A proline set between two cysteines marks this site on diphthamide biosynthesis protein 3 from ants (Formicidae). Around it lie tyrosines and acidic side chains, and a 125-residue nanobody was modelled against this mixed surface.

Target sequence: MSRLDYYDEVEIEDFEYDEDEEVYYYPCPCGDQFQISLSDLAAGEEEVTCPSCSLVIKVIYDKEIFRIKQEELERKSDKKELATQQV

Starting nanobody: QVQLQESGGGLVQAGGSLRLSCTTSGFTDDNYTGSWFRQAPGEEREFVGAILMRNGNADYADSVKGRFTISRDNAKNTFYLQMNSLKTEDTAVYYCAAWYRYRDPSGKPYFEWYWGQGTQVTVSS

The two are predicted to dock like this:
Amino acid sequence: MSRLDYYDEVEIEDFEYDEDEEVYYYPCPCGDQFQISLSDLAAGEEEVTCPSCSLVIKVIYDKEIFRIKQEELERKSDKKELATQQV
Amino acid sequence: QVQLQESGGGLVQAGGSLRLSCTTSGFTDDNYTGSWFRQAPGEEREFVGAILMRNGNADYADSVKGRFTISRDNAKNTFYLQMNSLKTEDTAVYYCAAWYRYRDPSGKPYFEWYWGQGTQVTVSS
């Protein structure tokens, strides 16, 4: 059930993305940062809580696009693992 | 050239009130967050509260909820910290800060923090 009093609603395109960790970051007013993984977005998560304070933001994004993105990454990982095993 | 300047600090008795101001310059729009922090001697800097300048939504640290209020006046490029029911524990240097989102030429977001010089608030018993 969604909160009624988010501090902010932020488009996922406004987050900074770390490709190595597969995590999106957005600064919190408290000096820490909100973070949400690609897998959480693909699972339909839309609320992020700052780890250092009580602020919560809503993430605005297309859940289907992220579900597809996650499936494509899993497909690429499966192909890479299979190729390594054939040696 | 983004600059932030605090004003309004001083000496006040416990139970009293004080209003701080943070005047900004160099921002091109209201798409930034204005924040207040404080630091007492020998302690780490502590978040006090923040306001989204574009819509006025504010939030506060638990230690100040119900006593402090943050507001803004976009026409004056200023946000405020109204401190009521002050306690000696509120004694600190108060800093205003802001963060702003930029985009590089490829459209990738990045963030910059800007800080004021600080203003002393001393609450006497």
């Amino acid at each position: 059930m969604s909160r009624l009093d988010y501090y902010d609603e932020v488009e996922i395109e406004d987050f900074e993305y770390d490709e190595d960790e597969e995590v999106y970051y957005y600064p919190c007013p408290c000096g820490d940062q909100f973070q949400i993984s690609l897998s959480d977005l693909a699972a339909g998560e839309e609320e992020v809580t700052c780890p250092s304070c009580s602020l919560v933001i809503k993430v605005i994004y297309d859940k289907e696009i992220f579900r597809i993105k996650q499936e494509e990454l899993e497909r690429k990982s499966d192909k890479k693992e299979l190729a390594t095993q054939q040696v | 050239q983004v600059q932030l300047q605090e004003s309004g600090g001083g000496l006040v008795q416990a139970g009293g009130s004080l209003r701080l101001s943070c005047t900004t310059s160099g921002f091109t729009d209201d798409n930034y967050t204005g924040s207040w922090f404080r630091q007492a001697p020998g302690e780490e800097r502590e978040f006090v509260g923040a306001i989204l300048m574009r819509n006025g939504n504010a939030d506060y640290a638990d230690s100040v909820k119900g006593r402090f209020t943050i507001s803004r006046d976009n026409a004056k490029n200023t946000f405020y910290l109204q401190m009521n029911s002050l306690k000696t524990e509120d004694t600190a240097v108060y800093y205003c800060a802001a963060w702003y989102r930029y985009r590089d030429p490829s459209g990738k977001p990045y963030f910059e923090w800007y800080w004021g010089q600080g203003t002393q608030v001393t609450v006497s018993s």

Residues are numbered sequentially along each chain, not by an antibody scheme. In the starting model that proline, target Pro29, was surrounded by binder Thr33, Ser35, Phe47, Ala50 and Trp113. The nanobody's CDR2 loop met target Tyr7 and Asp8, while CDR3 covered Asp14, Tyr26 and Pro27.

Nothing here was measured: the structures were predicted, and each outcome reflects how the model rated that variant's interface. Each mutant was built on and compared with the reference, meaning the best design up to that point.

## Phe111→His

The CDR3 change Phe111→His was disfavored by the calculation. The phenylalanine had rested against target Tyr26 and Pro27, whereas the mutant could not be placed on the target reliably. A smaller, more polar ring may have given this patch too little nonpolar surface in these surroundings.

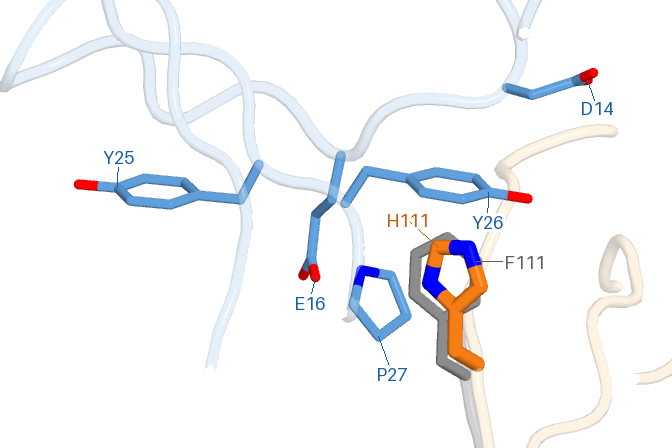
Phe111→His overlaid on the reference pose, with the old side chain in gray, the new one in orange, and target residues including Tyr26 and Pro27 in blue. Throughout, dashed lines are the polar contacts of just the one model drawn; only those that persist from model to model count as bonds in the text.

## Phe111→Arg

With Phe111→Arg, predicted binding was far weaker. No dependable arrangement emerged to replace the packing on target Tyr26 and Pro27. Although the target is acidic, a flexible, charged side chain was probably a poor partner for these rings.

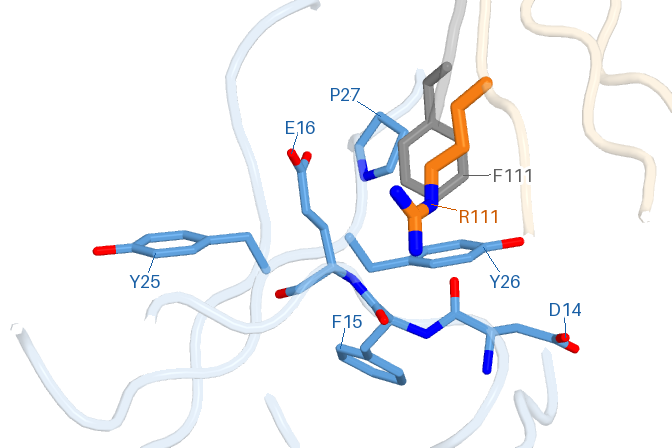
Phe111→Arg overlaid on the reference pose near target Asp14, Glu16, Tyr26 and Pro27.

## Asn57→Arg

Asn57→Arg, in CDR2, was predicted to be beneficial and became the reference. Asparagine had only grazed target Tyr6 and Tyr7. Arginine hydrogen-bonded to the backbone of Asp5 and Tyr6 and lay against Tyr7, suggesting that its length brought hydrogen-bond donors within reach. Elsewhere, binder Thr33 gained a hydrogen bond to target Tyr7, and binder Trp113 met target Cys28.

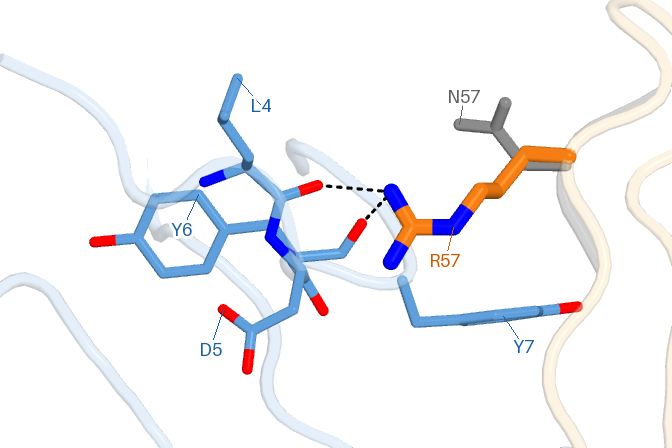
Asn57→Arg beside target Leu4, Asp5, Tyr6 and Tyr7.

## Arg57→Met

Arg57→Met ranked worse, so arginine stayed. Methionine still lay along target Asp5, Tyr6 and Tyr7, but its side chain cannot donate hydrogen bonds, which likely mattered. Among other shifts, binder Ser35 lost its bond to the backbone of target Pro29.

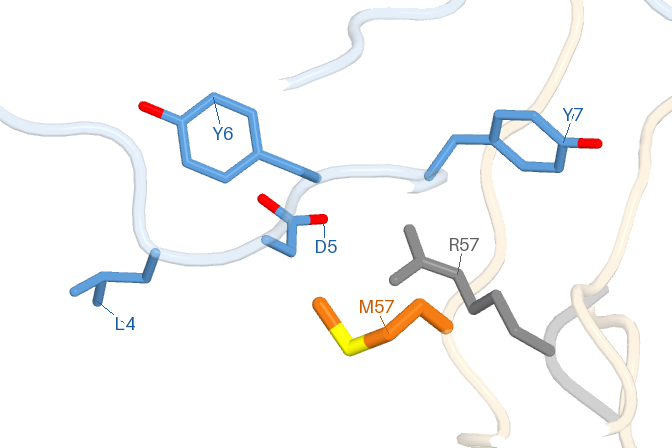
Arg57→Met beside target Asp5, Tyr6 and Tyr7.

## Thr33→Leu, Trp99→Asn and Trp113→Tyr

Combining Thr33→Leu in CDR1 with Trp99→Asn and Trp113→Tyr in CDR3 was strongly disfavored. The original residues had together covered target Tyr26 through Pro29, touched Gly31 and hydrogen-bonded to Tyr7. The mutant's placement was uncertain, perhaps because so much central packing changed at once, and no single change can be blamed.

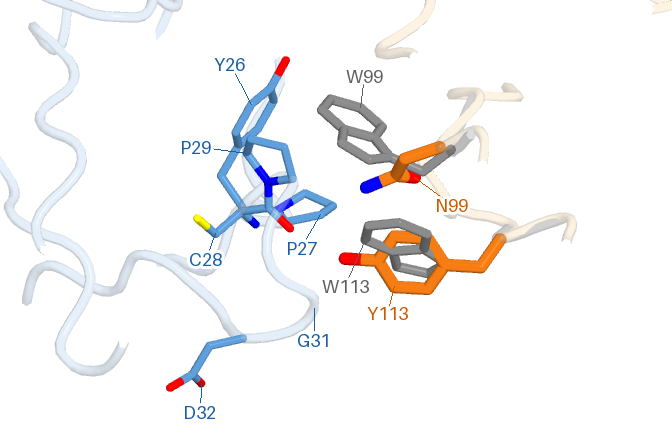
Trp99→Asn and Trp113→Tyr overlaid on the reference pose near target Tyr26, Pro27, Cys28 and Pro29.

## Thr33→Ser

Thr33→Ser was predicted to be neutral and was not kept. Serine preserved both the hydrogen bond to target Tyr7 and the contact with Pro29, while some neighboring contacts rearranged. Threonine's extra methyl group therefore seemed dispensable.

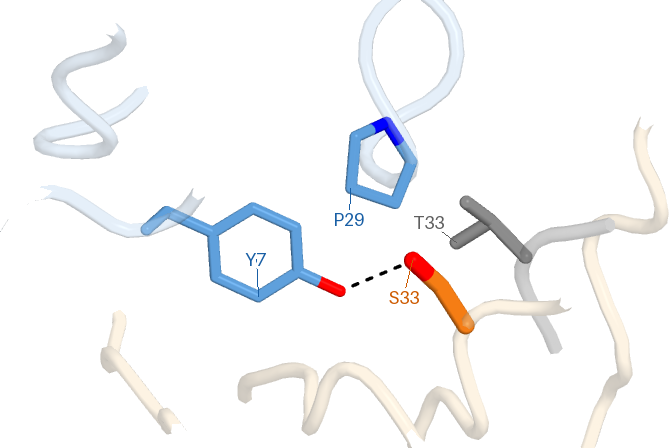
Thr33→Ser with target Tyr7 and Pro29.

## Phe111→Arg alongside Arg57

Phe111→Arg, now on the reference carrying Arg57, ranked far worse. Phenylalanine had touched target Glu16 as well as Tyr26 and Pro27, and the mutant again lacked a trustworthy pose. A nearby acid apparently could not make up for the lost ring.

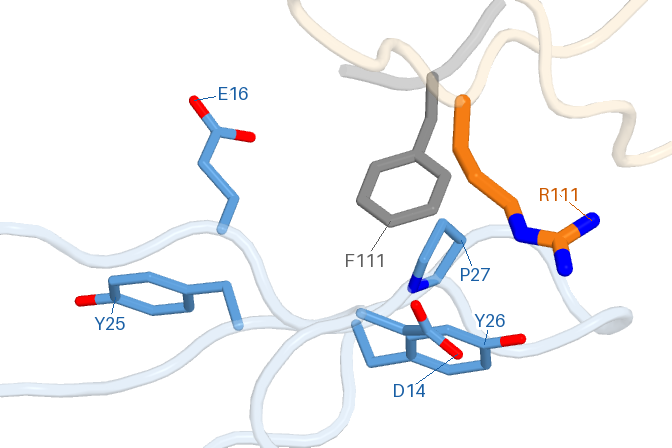
Phe111→Arg overlaid on the reference pose beside target Glu16, Tyr26 and Pro27.

## Pro109→Asp

The calculation strongly disfavored Pro109→Asp in CDR3. Proline had sat against target Asp14, and with aspartate the model found no convincing way to seat the binder. Repulsion is a plausible cause, since Asp14 lies in an acidic stretch with Glu13 and Glu16.

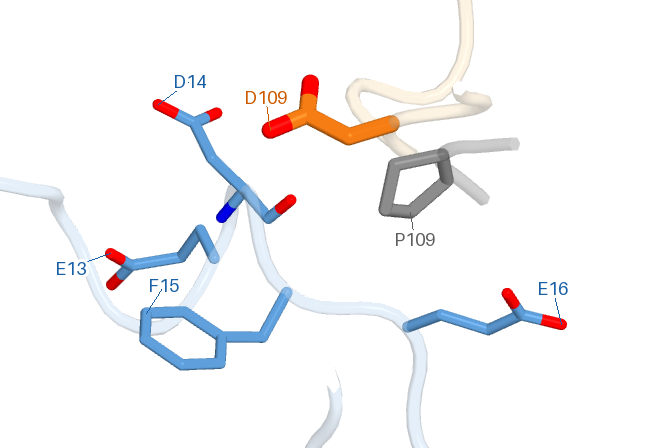
Pro109→Asp overlaid on the reference pose near target Glu13, Asp14, Phe15 and Glu16.

## Trp99→Leu

Predicted binding was stronger with Trp99→Leu, and the change was carried forward. Tryptophan had contacted target Tyr26 and Pro27, while leucine touched only Pro27. Binder Asp59, Arg101 and Trp113 also lost some packing, so the contacts do not explain the gain. A smaller nonpolar side chain may simply have fitted more easily.

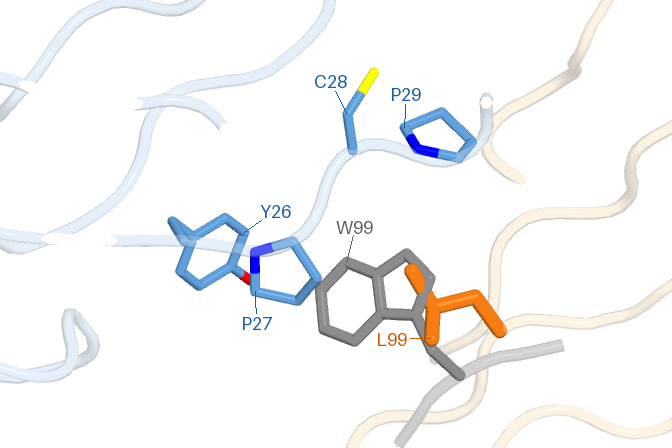
Trp99→Leu with target Tyr26, Pro27, Cys28 and Pro29.

## Phe111→His alongside Leu99

On the new reference, Phe111→His was predicted to be deleterious. This time histidine kept phenylalanine's contacts with target Tyr26 and Pro27, though its more polar ring may have suited them less. Target Tyr7 also lost its hydrogen bond to binder Thr33 and gained a contact with binder Asp59.

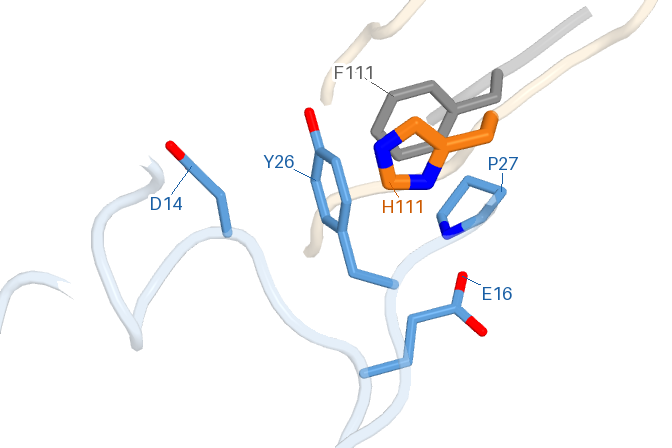
Phe111→His near target Asp14, Glu16, Tyr26 and Pro27.

## Pro109→Ala

Pro109→Ala ranked about level with the reference, which kept its proline. Alanine rested on target Asp14 just as proline had. This suggests that the earlier aspartate suffered from its charge more than from the loss of proline's rigid ring.

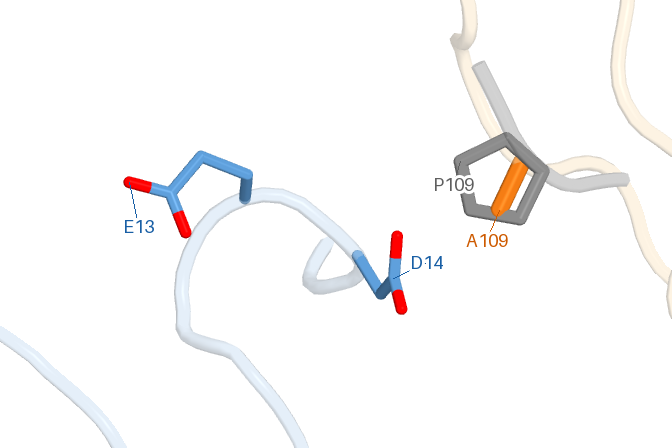
Pro109→Ala beside target Glu13 and Asp14.

## Leu52→Arg

Leu52→Arg, in CDR2, made predicted binding much weaker. Arginine retained leucine's contacts with target Tyr7 and Asp8 and added a salt bridge to Asp8, but binder Arg54 lost its own bridge to that residue. The arginines probably competed for the same carboxylate, crowding positive charge into the loop without adding a net interaction.

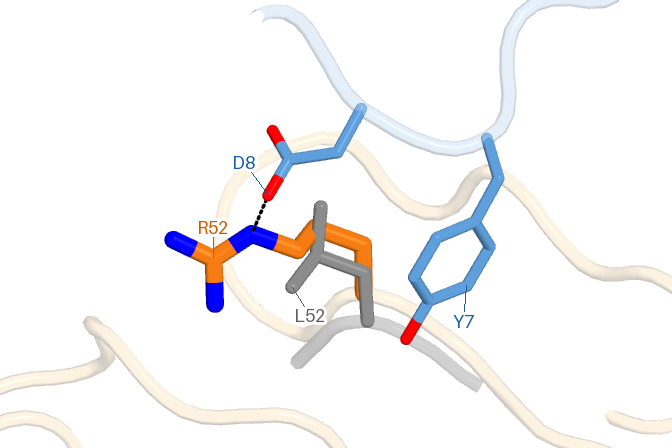
Leu52→Arg with target Tyr7 and Asp8.

## Arg101→Val

The CDR3 mutant Arg101→Val ranked worse. Arginine had formed a salt bridge with target Asp14 and a hydrogen bond with Tyr26, whereas valine scarcely reached Tyr26. Binder Thr33 also lost its bond to target Tyr7. In this setting, valine seemed to offer too little packing to repay the lost polar contacts.

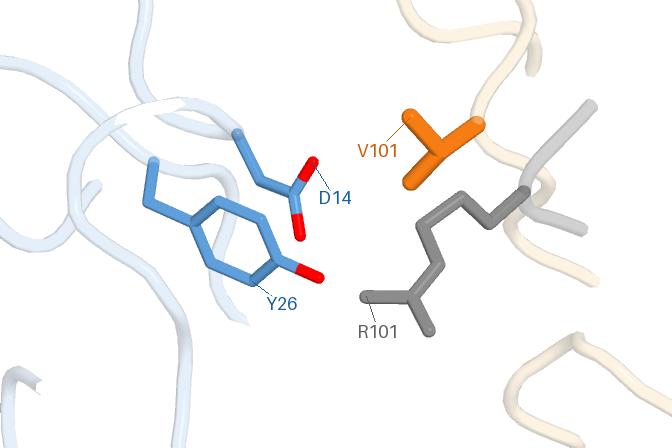
Arg101→Val with target Asp14 and Tyr26.

## Arg101→Val, Tyr110→Glu and Phe111→His

Together, Arg101→Val, Tyr110→Glu and Phe111→His were favored by the calculation, and all three entered the reference. Valine again gave up arginine's polar contacts, but now settled against target Tyr26 and Pro27. Histidine touched Pro27 without phenylalanine's contact to Tyr26. Binder Arg103 gained packing on target Glu13, and binder Thr33 lost its bond to target Tyr7.

The valine and histidine had each been disfavored alone on the same reference, and position 110 made no lasting target contact as either tyrosine or glutamate. The loop may have repacked as a unit, but no mutant separated the glutamate's effect from the pairing of the other two changes.

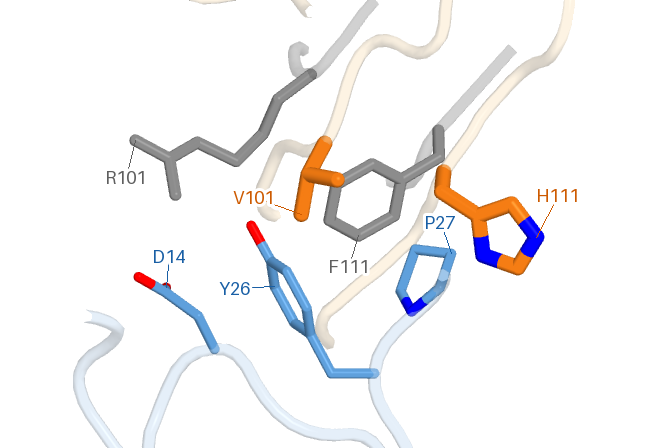
Arg101→Val and Phe111→His with target Asp14, Tyr26 and Pro27.

## Val101→Leu

Val101→Leu left predicted binding essentially unchanged, and valine stayed. Leucine covered the same target residues, Tyr26 and Pro27, while binder Arg103 traded its packing on target Glu13 for a bond to that residue's backbone. Either branched nonpolar side chain appeared to serve in this version of the loop.

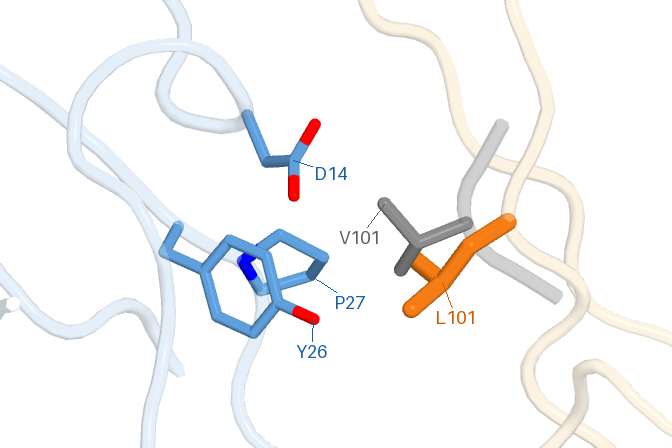
Val101→Leu near target Asp14, Tyr26 and Pro27.

## Arg57→Lys

The calculation showed no real preference for Arg57→Lys, so arginine remained. Lysine stayed against target Tyr7 and replaced the backbone hydrogen bonds with a salt bridge to Asp5. Since asparagine and methionine both ranked below arginine, the useful feature was probably a long side chain with a positive tip.

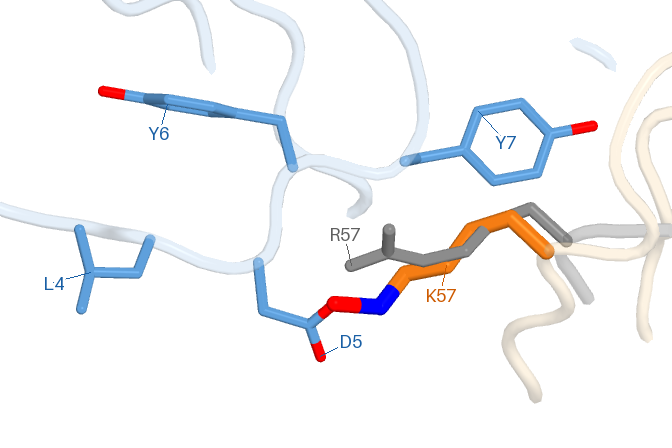
Arg57→Lys beside target Leu4, Asp5, Tyr6 and Tyr7.

## The final design

The best design overall carried Asn57→Arg, Trp99→Leu, Arg101→Val, Tyr110→Glu and Phe111→His. It ranked far better than the starting nanobody, although confidence in its predicted interface was only moderate.

Final nanobody: QVQLQESGGGLVQAGGSLRLSCTTSGFTDDNYTGSWFRQAPGEEREFVGAILMRNGRADYADSVKGRFTISRDNAKNTFYLQMNSLKTEDTAVYYCAALYVYRDPSGKPEHEWYWGQGTQVTVSS

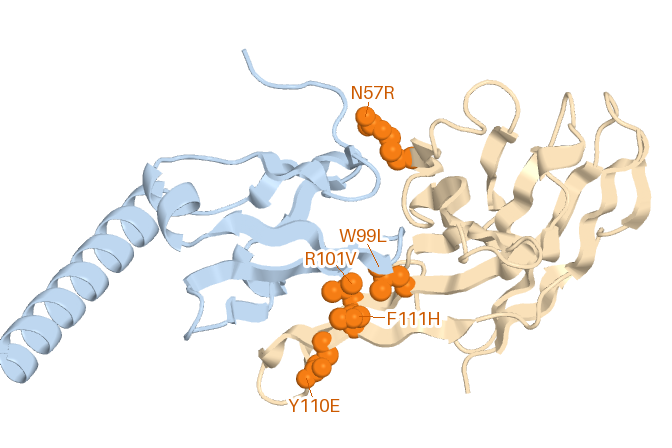
The whole final complex, with the target in pale blue, the binder in pale orange and side chains that differ from the start as orange spheres.

## What this target wants from a binder

The predictions favored a largely nonpolar center. Binder Thr33, Phe37, Phe47, Ala50 and Trp113 enclosed target Pro29 and Cys30, and binder Ser35 bonded to the proline's backbone. Of these, only position 33 was varied alone, and it tolerated serine. Over target Tyr26 and Pro27, the calculation preferred leucine to tryptophan at binder position 99. It also favored valine or leucine at 101 in the company of Glu110 and His111, a combination best treated as a set.

Around that center, the favored designs met acids with well-spaced positive charges: arginine or lysine at binder position 57 near target Asp5, binder Arg54 on target Asp8, and binder Arg103 on target Asp14. A small, uncharged proline or alanine suited binder position 109.

The predictions argued against aspartate at 109, arginine in place of the ring at 111, and an arginine at 52 that could compete with Arg54. Even on this acidic target, added positive charge seemed to help only where it could reach a free partner without displacing an existing contact.